# Design review: an antibody Fv against a GNAT family acetyltransferase

This site on the GNAT family acetyltransferase of Harryflintia acetispora mixes glutamates and arginines with aromatic rings and prolines. A binder has to cover the nonpolar surface while compensating the nearby charges for any water they lose.

Target sequence: MAQQDRMFDIPGFTYFSSGNDYTGGCHGFRYKLYLKDDLHAAWWEDDLCFEKCTIREEETFPADADGLTAAIAWLRERAPF

Starting Fv: VH: QVQLQESGPGLVKPSETLSVTCTVSGGSISSSSYKWGWIRQPPGKGLEWIGSIFYTGRANYNPSLKSRVTISVDTSKNQFSLKLSSVTAADTAVYYCARKQLGYYVSEGKPPTGYFAHWGQGTLVTVSS VL: DIQMTQSPSTLSASVGDSVTITCRASQSIYNLLAWYQQKPGKAPKLLIYKASNLLSGVPSRFSGSGSGTEFTLTISSLQPDDFATYYCQQNLLLPRTFGQGTKLEIK

A model of the two together, with the target as the first chain:
């Protein structure tokens, strides 16, 4: 498997609609996906967790499976690996 | 302020390789905060995204050109380059290099990210026998 | 690929008029759309990002709206400097794709 495929082995939308957040990353690239009204995707580059980091970028997507597919594509484009 | 400048031969023969280099000044190419792109525009026509690259060498290409295109980075010269092989008259265009900013510091507001906001002036490359 | 279709292809107007240019995407791109202005012999200039956010330094007479598949660029009280070609660009998926352009000409 390519390194990006392993980094972005993200659960389906039901995982999030059940109240779970998902975080991942490698090589200093970190990301988070979570629901808060919409589906939120955020990424950053440092050792800190999402709540204490300087957010590098954040975007919102519809809270459904198509929105999750779009959010994952958005994150894949941001990874420099 | 960052400045981008395209350079290369203005005339290329059919079946040969088109090559353009973008020189970056006023900022470093060696940063994960930026993605570097090539966009072209045939005379009198619209814009076509060719591809983009991180300074790490990770690139994405337009599928319509992927078999013929290579984008590369030379961090020691603060440059990135485009090569397009097996050219025809259809490849005659103005070639632009551009920078896309990714990310922001929360304390500094939200600048535009994810979009090509800085462009070179463009260089015309003509494919002619 | 996501297809972007602009209308009209050419628009004639006078200084002081208000004009609207539309852009349609072949699938939902949410609000991930940019508008560029291009003058002859010059590179495109980013005006609007995320459908409605003006870049710093862009006059307030420019505005963008829309989401999903249909977007508009509105220029109120046209100035001589506004006669140019305008492109929309979707920012959701690769390959990045542009509309074919709308040329705004002086009447």
């Amino acid at each position: 498997m390519a390194q990006q495929d392993r980094m972005f082995d993200i659960p389906g939308f039901t995982y999030f609609s059940s109240g779970n957040d998902y975080t991942g990353g490698c090589h200093g690239f970190r990301y988070k996906l979570y629901l808060k009204d919409d589906l939120h995707a955020a990424w950053w580059e440092d050792d800190l967790c999402f709540e204490k980091c300087t957010i590098r970028e954040e975007e919102t997507f519809p809270a459904d499976a198509d929105g999750l597919t779009a959010a994952i594509a958005w994150l894949r484009e941001r990874a420099p690996f | 302020q960052v400045q981008l400048q395209e350079s290369g031969p203005g005339l290329v023969k059919p079946s040969e390789t088109l090559s353009v280099t973008c020189t970056v000044s006023g900022g470093s190419i060696s940063s994960s905060s930026y993605k570097w792109g090539w966009i072209r525009q045939p005379p009198g026509k619209g814009l076509e995204w060719i591809g983009s690259i991180f300074y790490t060498g990770r690139a994405n290409y337009n599928p319509s050109l992927k078999s013929r295109v290579t984008i590369s980075v030379d961090t020691s010269k603060n440059q990135f380059s485009l090569k397009l092989s097996s050219v025809t008259a259809a490849d005659t265009a103005v070639y632009y290099c551009a920078r896309k900013q990714l990310g922001y510091y929360v304390s500094e507001g939200k600048p535009p990210t994810g979009y090509f906001a800085h462009w070179g002036q463009g260089t015309l490359v003509t494919v002619s026998s | 690929d996501i297809q972007m279709t602009q209308s009209p292809s050419t628009l004639s107007a006078s200084v002081g008029d208000s004009v609207t240019i539309t852009c349609r995407a072949s699938q939902s791109i949410y609000n991930l759309l940019a508008w560029y202005q291009q003058k002859p012999g010059k590179a495109p200039k980013l005006l609007i990002y995320k459908a409605s956010n003006l870049l710093s330094g862009v006059p307030s007479r420019f505005s963008g709206s829309g989401s999903g598949t249909e977007f508009t660029l509105t220029i109120s009280s046209l100035q001589p400097d506004d006669f140019a070609t305008y492109y929309c660009q979707q920012n959701l998926l690769l390959p990045r794709t542009f509309g074919q352009g709308t040329k705004l000409e002086i009447k």

All structures and binding outcomes here were computed, not measured. Numbering runs sequentially along each chain; binder residues are marked VH or VL, and unmarked residues are the target's. A script made swaps in the incumbent, the best design so far.

## VH CDR2 and the target's C-terminus

The first design swapped VH arginine 58 to tyrosine and VH tyrosine 104 to asparagine. VH Arg58 had hydrogen-bonded to Gln4 and the backbone of Arg76, Ala79 and Phe81; VH Tyr104 had paired backbones with Arg56 and rested against Arg56 and Glu57. When it came to this pair, predicted binding got far worse, and the incumbent stayed. The variant could not be placed reliably, leaving the cause unresolved.

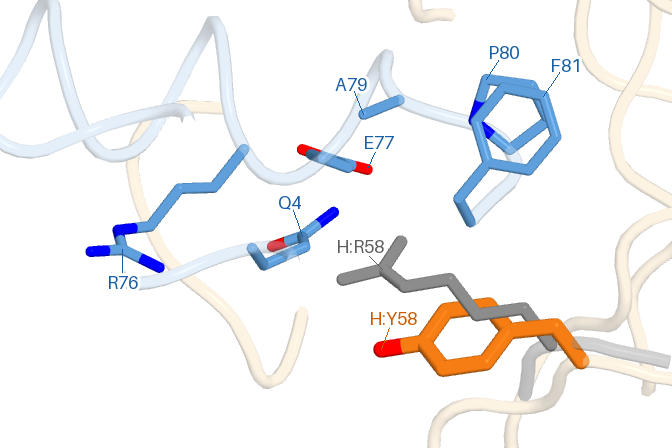
VH arginine 58 (gray) to tyrosine (orange), overlaid on the earlier pose, with target Gln4, Arg76 and Ala79 to Phe81 in blue. Throughout, dashed lines are the polar contacts of just the one model drawn; some don't hold up in repeat predictions, and the text doesn't count them.

The next design swapped VH serine 33 to arginine and VH arginine 58 to asparagine. The serine had hydrogen-bonded to Arg56, the arginine to Gln4 and the C-terminal backbone. This variant showed better predicted binding and became the incumbent. VH Asn58 bonded to the Ala79 backbone and touched Pro80, while VH Arg33 only grazed Glu45. These sparser contacts did not explain the gain.

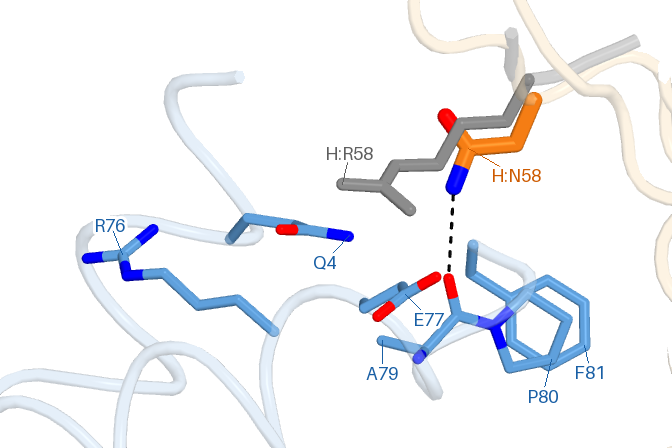
VH arginine 58 to asparagine, with target Gln4, Ala79 and Pro80.

VH phenylalanine 54 to tyrosine came with VL leucine 93 to methionine. The ring had lain against Arg78, Ala79 and Pro80; the leucine had scarcely reached Ala73. The pair seemed to hurt modelled binding badly and was dropped. No dependable pose emerged to show why.

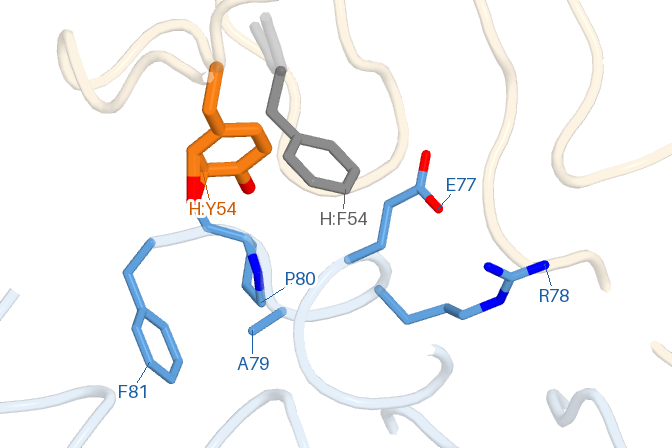
VH phenylalanine 54 to tyrosine, with target Glu77 to Phe81.

## The Arg56 strand and the Glu77 helix

Another design swapped VH serine 32 to glycine and VH tyrosine 104 to histidine. The serine had bonded to Glu45 and touched Pro80; the tyrosine had paired backbones with Arg56. In silico, affinity stayed about the same, and the incumbent stood. VH Gly32 only brushed Trp43 and Glu45, VH His104 kept the pairing, and the VH Gly103 backbone gained a bond to Glu57. A contact made through backbone plausibly tolerated the new ring.

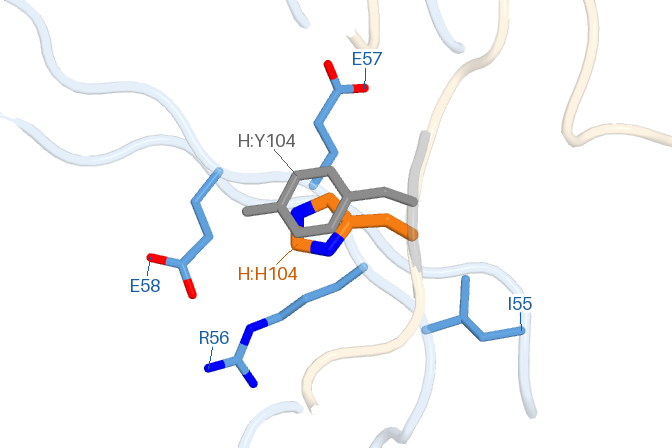
VH tyrosine 104 to histidine, with target Ile55 to Glu58.

VL arginine 96 to tyrosine changed a residue that had formed a salt bridge with Glu77 while sitting near Arg78. Computed binding was tighter, and the swap was carried forward. VL Tyr96 hydrogen-bonded to Glu77, VH Lys35 gained a salt bridge there, and the VH Gly103 backbone bonded to Glu57. The gain may have come from keeping Glu77 paired while easing repulsion from Arg78.

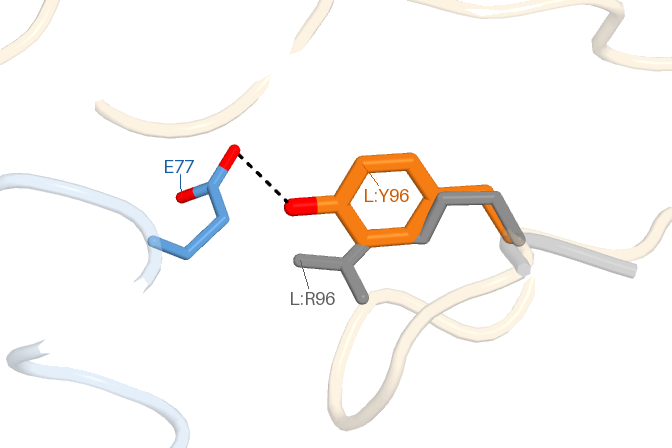
VL arginine 96 to tyrosine, with target Glu77.

VH phenylalanine 54 to arginine replaced the ring lying across Arg78, Ala79 and Pro80. With this swap, predicted binding got far worse, so phenylalanine stayed. VH Arg54 bridged to Glu45 and bonded to the Arg78 backbone, but VH Ser32 lost contact with Pro80, and VH Thr56 with Phe81. The polar bonds apparently could not replace the ring's fit.

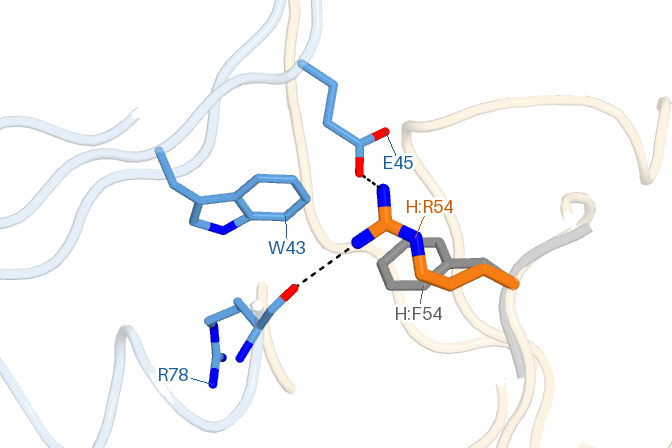
VH phenylalanine 54 to arginine, the old binder overlaid on the new pose, with target Trp43, Glu45 and Arg78.

## VH CDR3 and the Phe61 patch

VH threonine 113 to leucine was paired with VL tyrosine 30 to valine. The threonine had hydrogen-bonded to Glu57, and the tyrosine had covered Phe61, Pro62 and Ala70. The variant showed far poorer predicted binding and was set aside. VH Leu113 touched Glu57 without bonding, and VL Val30 reached only Pro62. Either the lost bond or the reduced coverage could have been responsible.

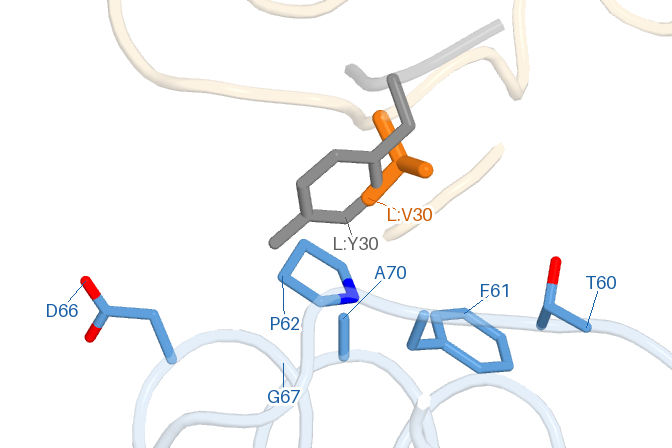
VL tyrosine 30 to valine, with target Phe61, Pro62 and Ala70.

VH glycine 103 to methionine added a side chain where the backbone had bonded to Glu57. This seemed to hurt modelled binding, and glycine remained. VH Met103 contacted Trp43, Glu45, Ile55 and Arg56, but the backbone bond disappeared, as did some contact with Pro80 and Phe81. The bulk may have shifted the binder's seating.

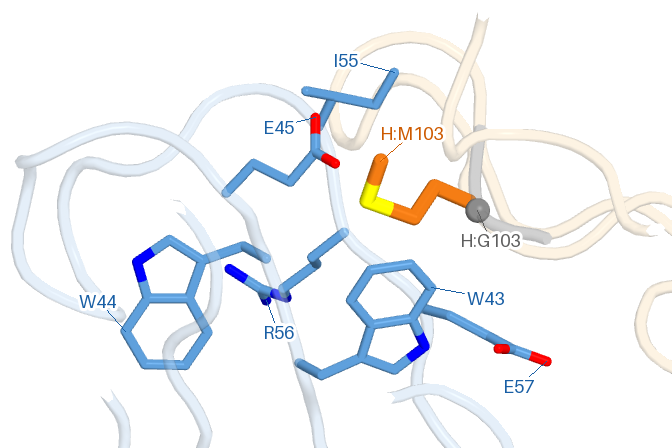
VH glycine 103 to methionine, with target Trp43, Glu45 and Ile55 to Glu57.

VH phenylalanine 54 to tyrosine returned, now with VL leucine 92 to phenylalanine. The original ring had covered Arg78 to Pro80, and the leucine had skimmed Phe61 and Ala70. In silico, affinity fell sharply, and neither swap was kept. VH Tyr54 retained only Pro80, while VL Phe92 met Ala70. The hydroxyl may have displaced the ring, although this tyrosine was never tested alone.

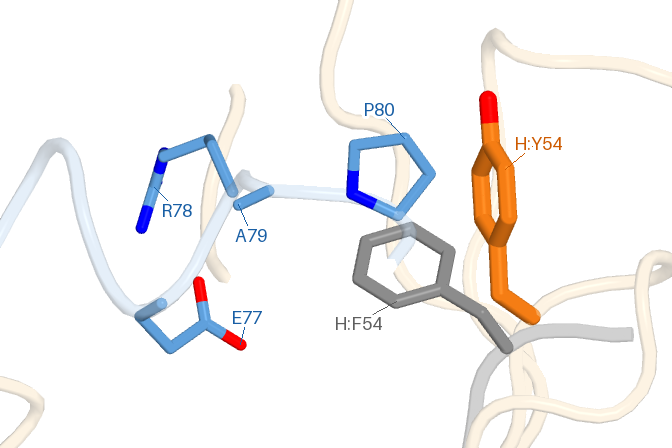
VH phenylalanine 54 to tyrosine, with target Glu77 to Pro80.

VH valine 106 to leucine accompanied VL leucine 32 to phenylalanine. The valine had paired backbones with Thr54 and touched Thr54 and Arg56; VL Leu32 had hardly reached Glu59. Computed binding was tighter, making this the incumbent. VH Leu106 kept the pairing and the Arg56 contact, while VL Phe32 lay against Glu59 and Phe61. Better aromatic coverage was a plausible cause, but the swaps were not separated.

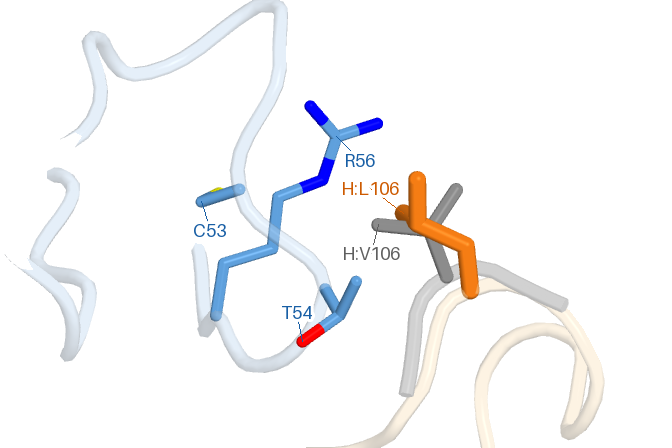
VH valine 106 to leucine, with target Cys53, Thr54 and Arg56.

## VH CDR3 beside Arg78 and Arg56

VH leucine 102 to serine shortened a side chain that had leaned on Arg78. Here predicted binding got far worse, and leucine stayed. VH Ser102 hydrogen-bonded to Arg78, but packing elsewhere against Thr54, Pro80 and Phe81 thinned. Nonpolar bulk beside the arginine was probably worth more than a small polar contact.

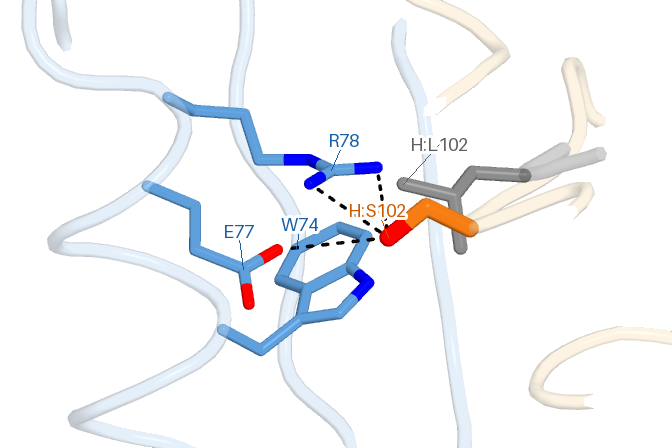
VH leucine 102 to serine, the old binder overlaid on the new pose, with target Trp74, Glu77 and Arg78.

VH tyrosine 104 to glutamate altered a residue that had touched Arg56 and Glu57 and paired backbones with Arg56. The variant showed better predicted binding and became the incumbent. VH Glu104 kept only the backbone pairing, so direct contacts did not explain the gain. Negative charge may have eased the proximity of VH Arg33 to Arg56, though the glutamate formed no salt bridge with the target.

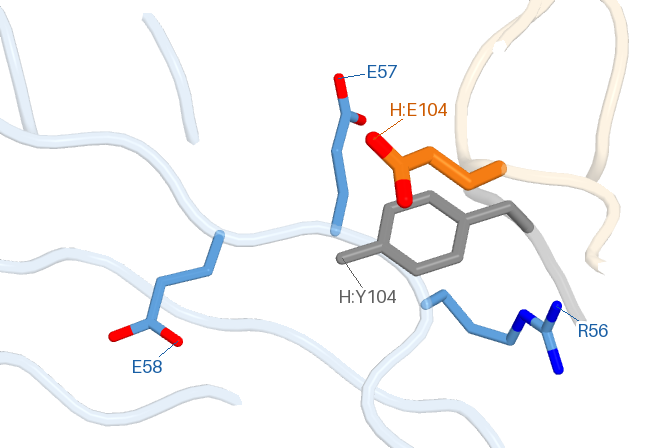
VH tyrosine 104 to glutamate, with target Arg56, Glu57 and Glu58.

VH glycine 103 to leucine was combined with VL tyrosine 96 to lysine. The glycine backbone had bonded to Glu57, and the tyrosine to Glu77. The pair seemed roughly neutral for modelled binding and was not adopted. VH Leu103 contacted Trp43, Glu45, Ile55 and Arg56, while VL Lys96 formed a salt bridge with Glu77 and VH Lys35 lost its own. Gains and losses may have cancelled.

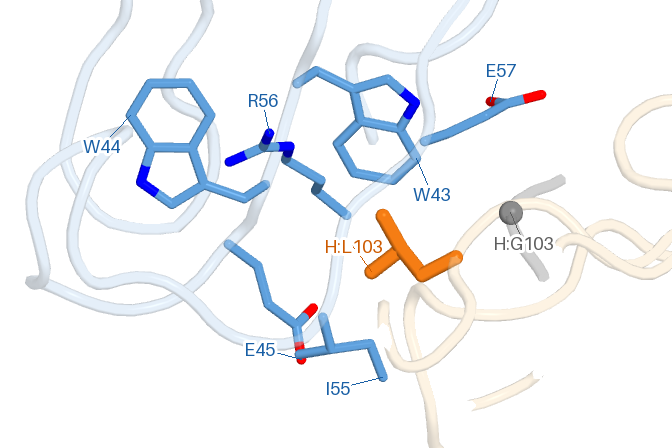
VH glycine 103 to leucine, with target Trp43, Glu45 and Ile55 to Glu57.

## The glutamates and the surface around Ala70

VH arginine 33 to tyrosine came with VH lysine 35 to arginine. In the incumbent, these residues had formed salt bridges with Glu45 and Glu77, respectively. In silico, affinity dropped steeply, and both swaps were discarded. VH Tyr33 met Trp43, Glu45 and Ile55 and bonded to the Glu45 backbone; VH Arg35 only grazed Glu77 and Ala79. Losing the salt bridges was the likely cost.

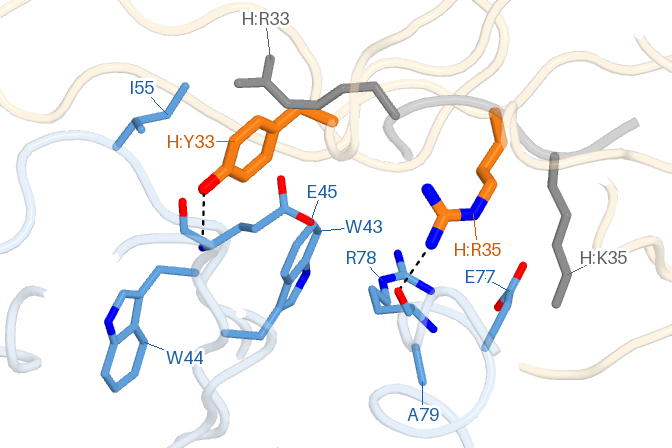
VH arginine 33 to tyrosine and VH lysine 35 to arginine, with target Trp43, Glu45, Ile55 and Glu77.

VH glutamate 104 to arginine and VL lysine 50 to aspartate each reversed a charge. The glutamate had paired backbones with Arg56, and the lysine had bridged to Glu59. Computed binding was weaker, and the incumbent held. VH Arg104 kept the pairing, while VL Asp50 faced Glu59 with a like charge. That repulsion probably contributed, though the arginine could also have mattered.

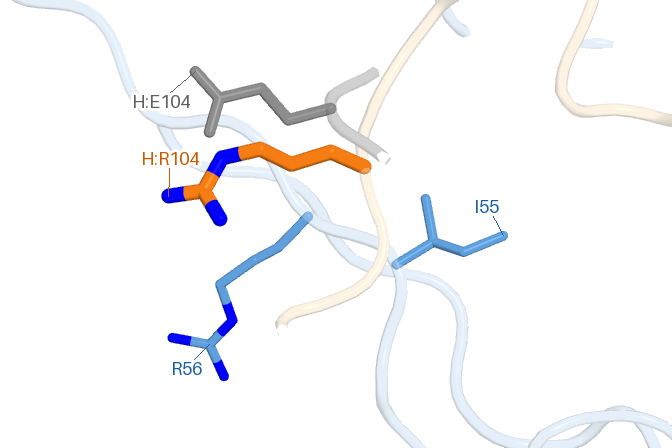
VH glutamate 104 to arginine, with target Ile55 and Arg56.

VL leucine 92 to tryptophan enlarged a residue that had rested on Ala70. When it came to this swap, predicted binding got far worse, and leucine was retained. VL Trp92 reached Phe61, Pro62 and Ala70, but VH Lys35 lost its Glu77 salt bridge, and VH Ser32 and VH Thr56 lost C-terminal packing. The large ring may have nudged the Fv out of position.

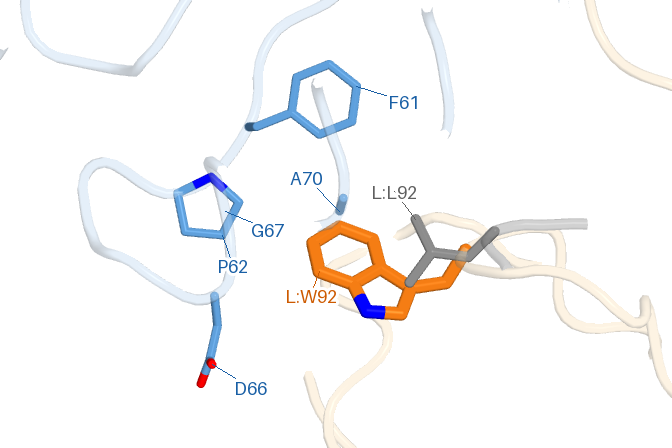
VL leucine 92 to tryptophan, with target Phe61, Pro62 and Ala70.

## The whole interface

The best design carried VH Arg33, VH Asn58, VH Glu104, VH Leu106, VL Phe32 and VL Tyr96, and was predicted to bind far better than the start, with a confidently modelled interface.

Final Fv: VH: QVQLQESGPGLVKPSETLSVTCTVSGGSISSSRYKWGWIRQPPGKGLEWIGSIFYTGNANYNPSLKSRVTISVDTSKNQFSLKLSSVTAADTAVYYCARKQLGEYLSEGKPPTGYFAHWGQGTLVTVSS VL: DIQMTQSPSTLSASVGDSVTITCRASQSIYNFLAWYQQKPGKAPKLLIYKASNLLSGVPSRFSGSGSGTEFTLTISSLQPDDFATYYCQQNLLLPYTFGQGTKLEIK

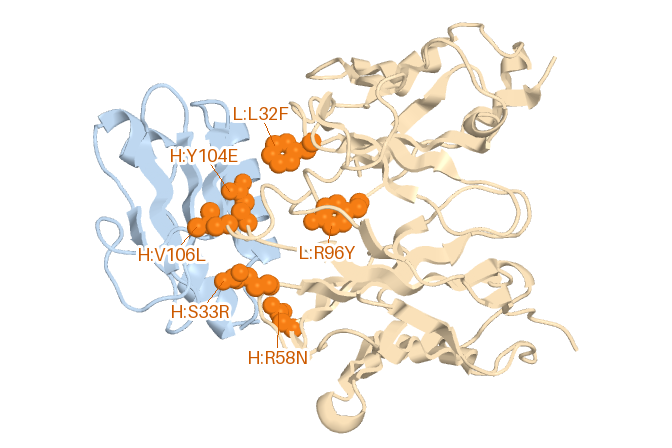
The final complex, with the target pale blue, the binder pale orange and side chains changed from the start as orange spheres.

The predictions favored designs that gave the target's glutamates partners: VH Arg33 for Glu45, VL Lys50 for Glu59, VH Thr113 for Glu57, and VH Lys35, VH Lys100 and the neutral VL Tyr96 for Glu77. Around Arg78 they favored nonpolar VH Phe54 and VH Leu102, with small polar VH Thr56 and VH Asn58 holding the C-terminal backbone. Aromatic VL Tyr30 and VL Phe32 covered Phe61, while VH Gly103 and an acidic VH Glu104 met the Arg56 strand through their backbones. Single swaps supported the choices at VH 54, 102, 103 and 104 and VL 92 and 96; the others rested on paired swaps or contacts alone.

The predictions argued against polar replacements at VH 54 or 102, large rings at VL 92, methionine at VH 103 and, less certainly, an acid facing Glu59. Extra local contact often failed to help when contacts elsewhere were lost.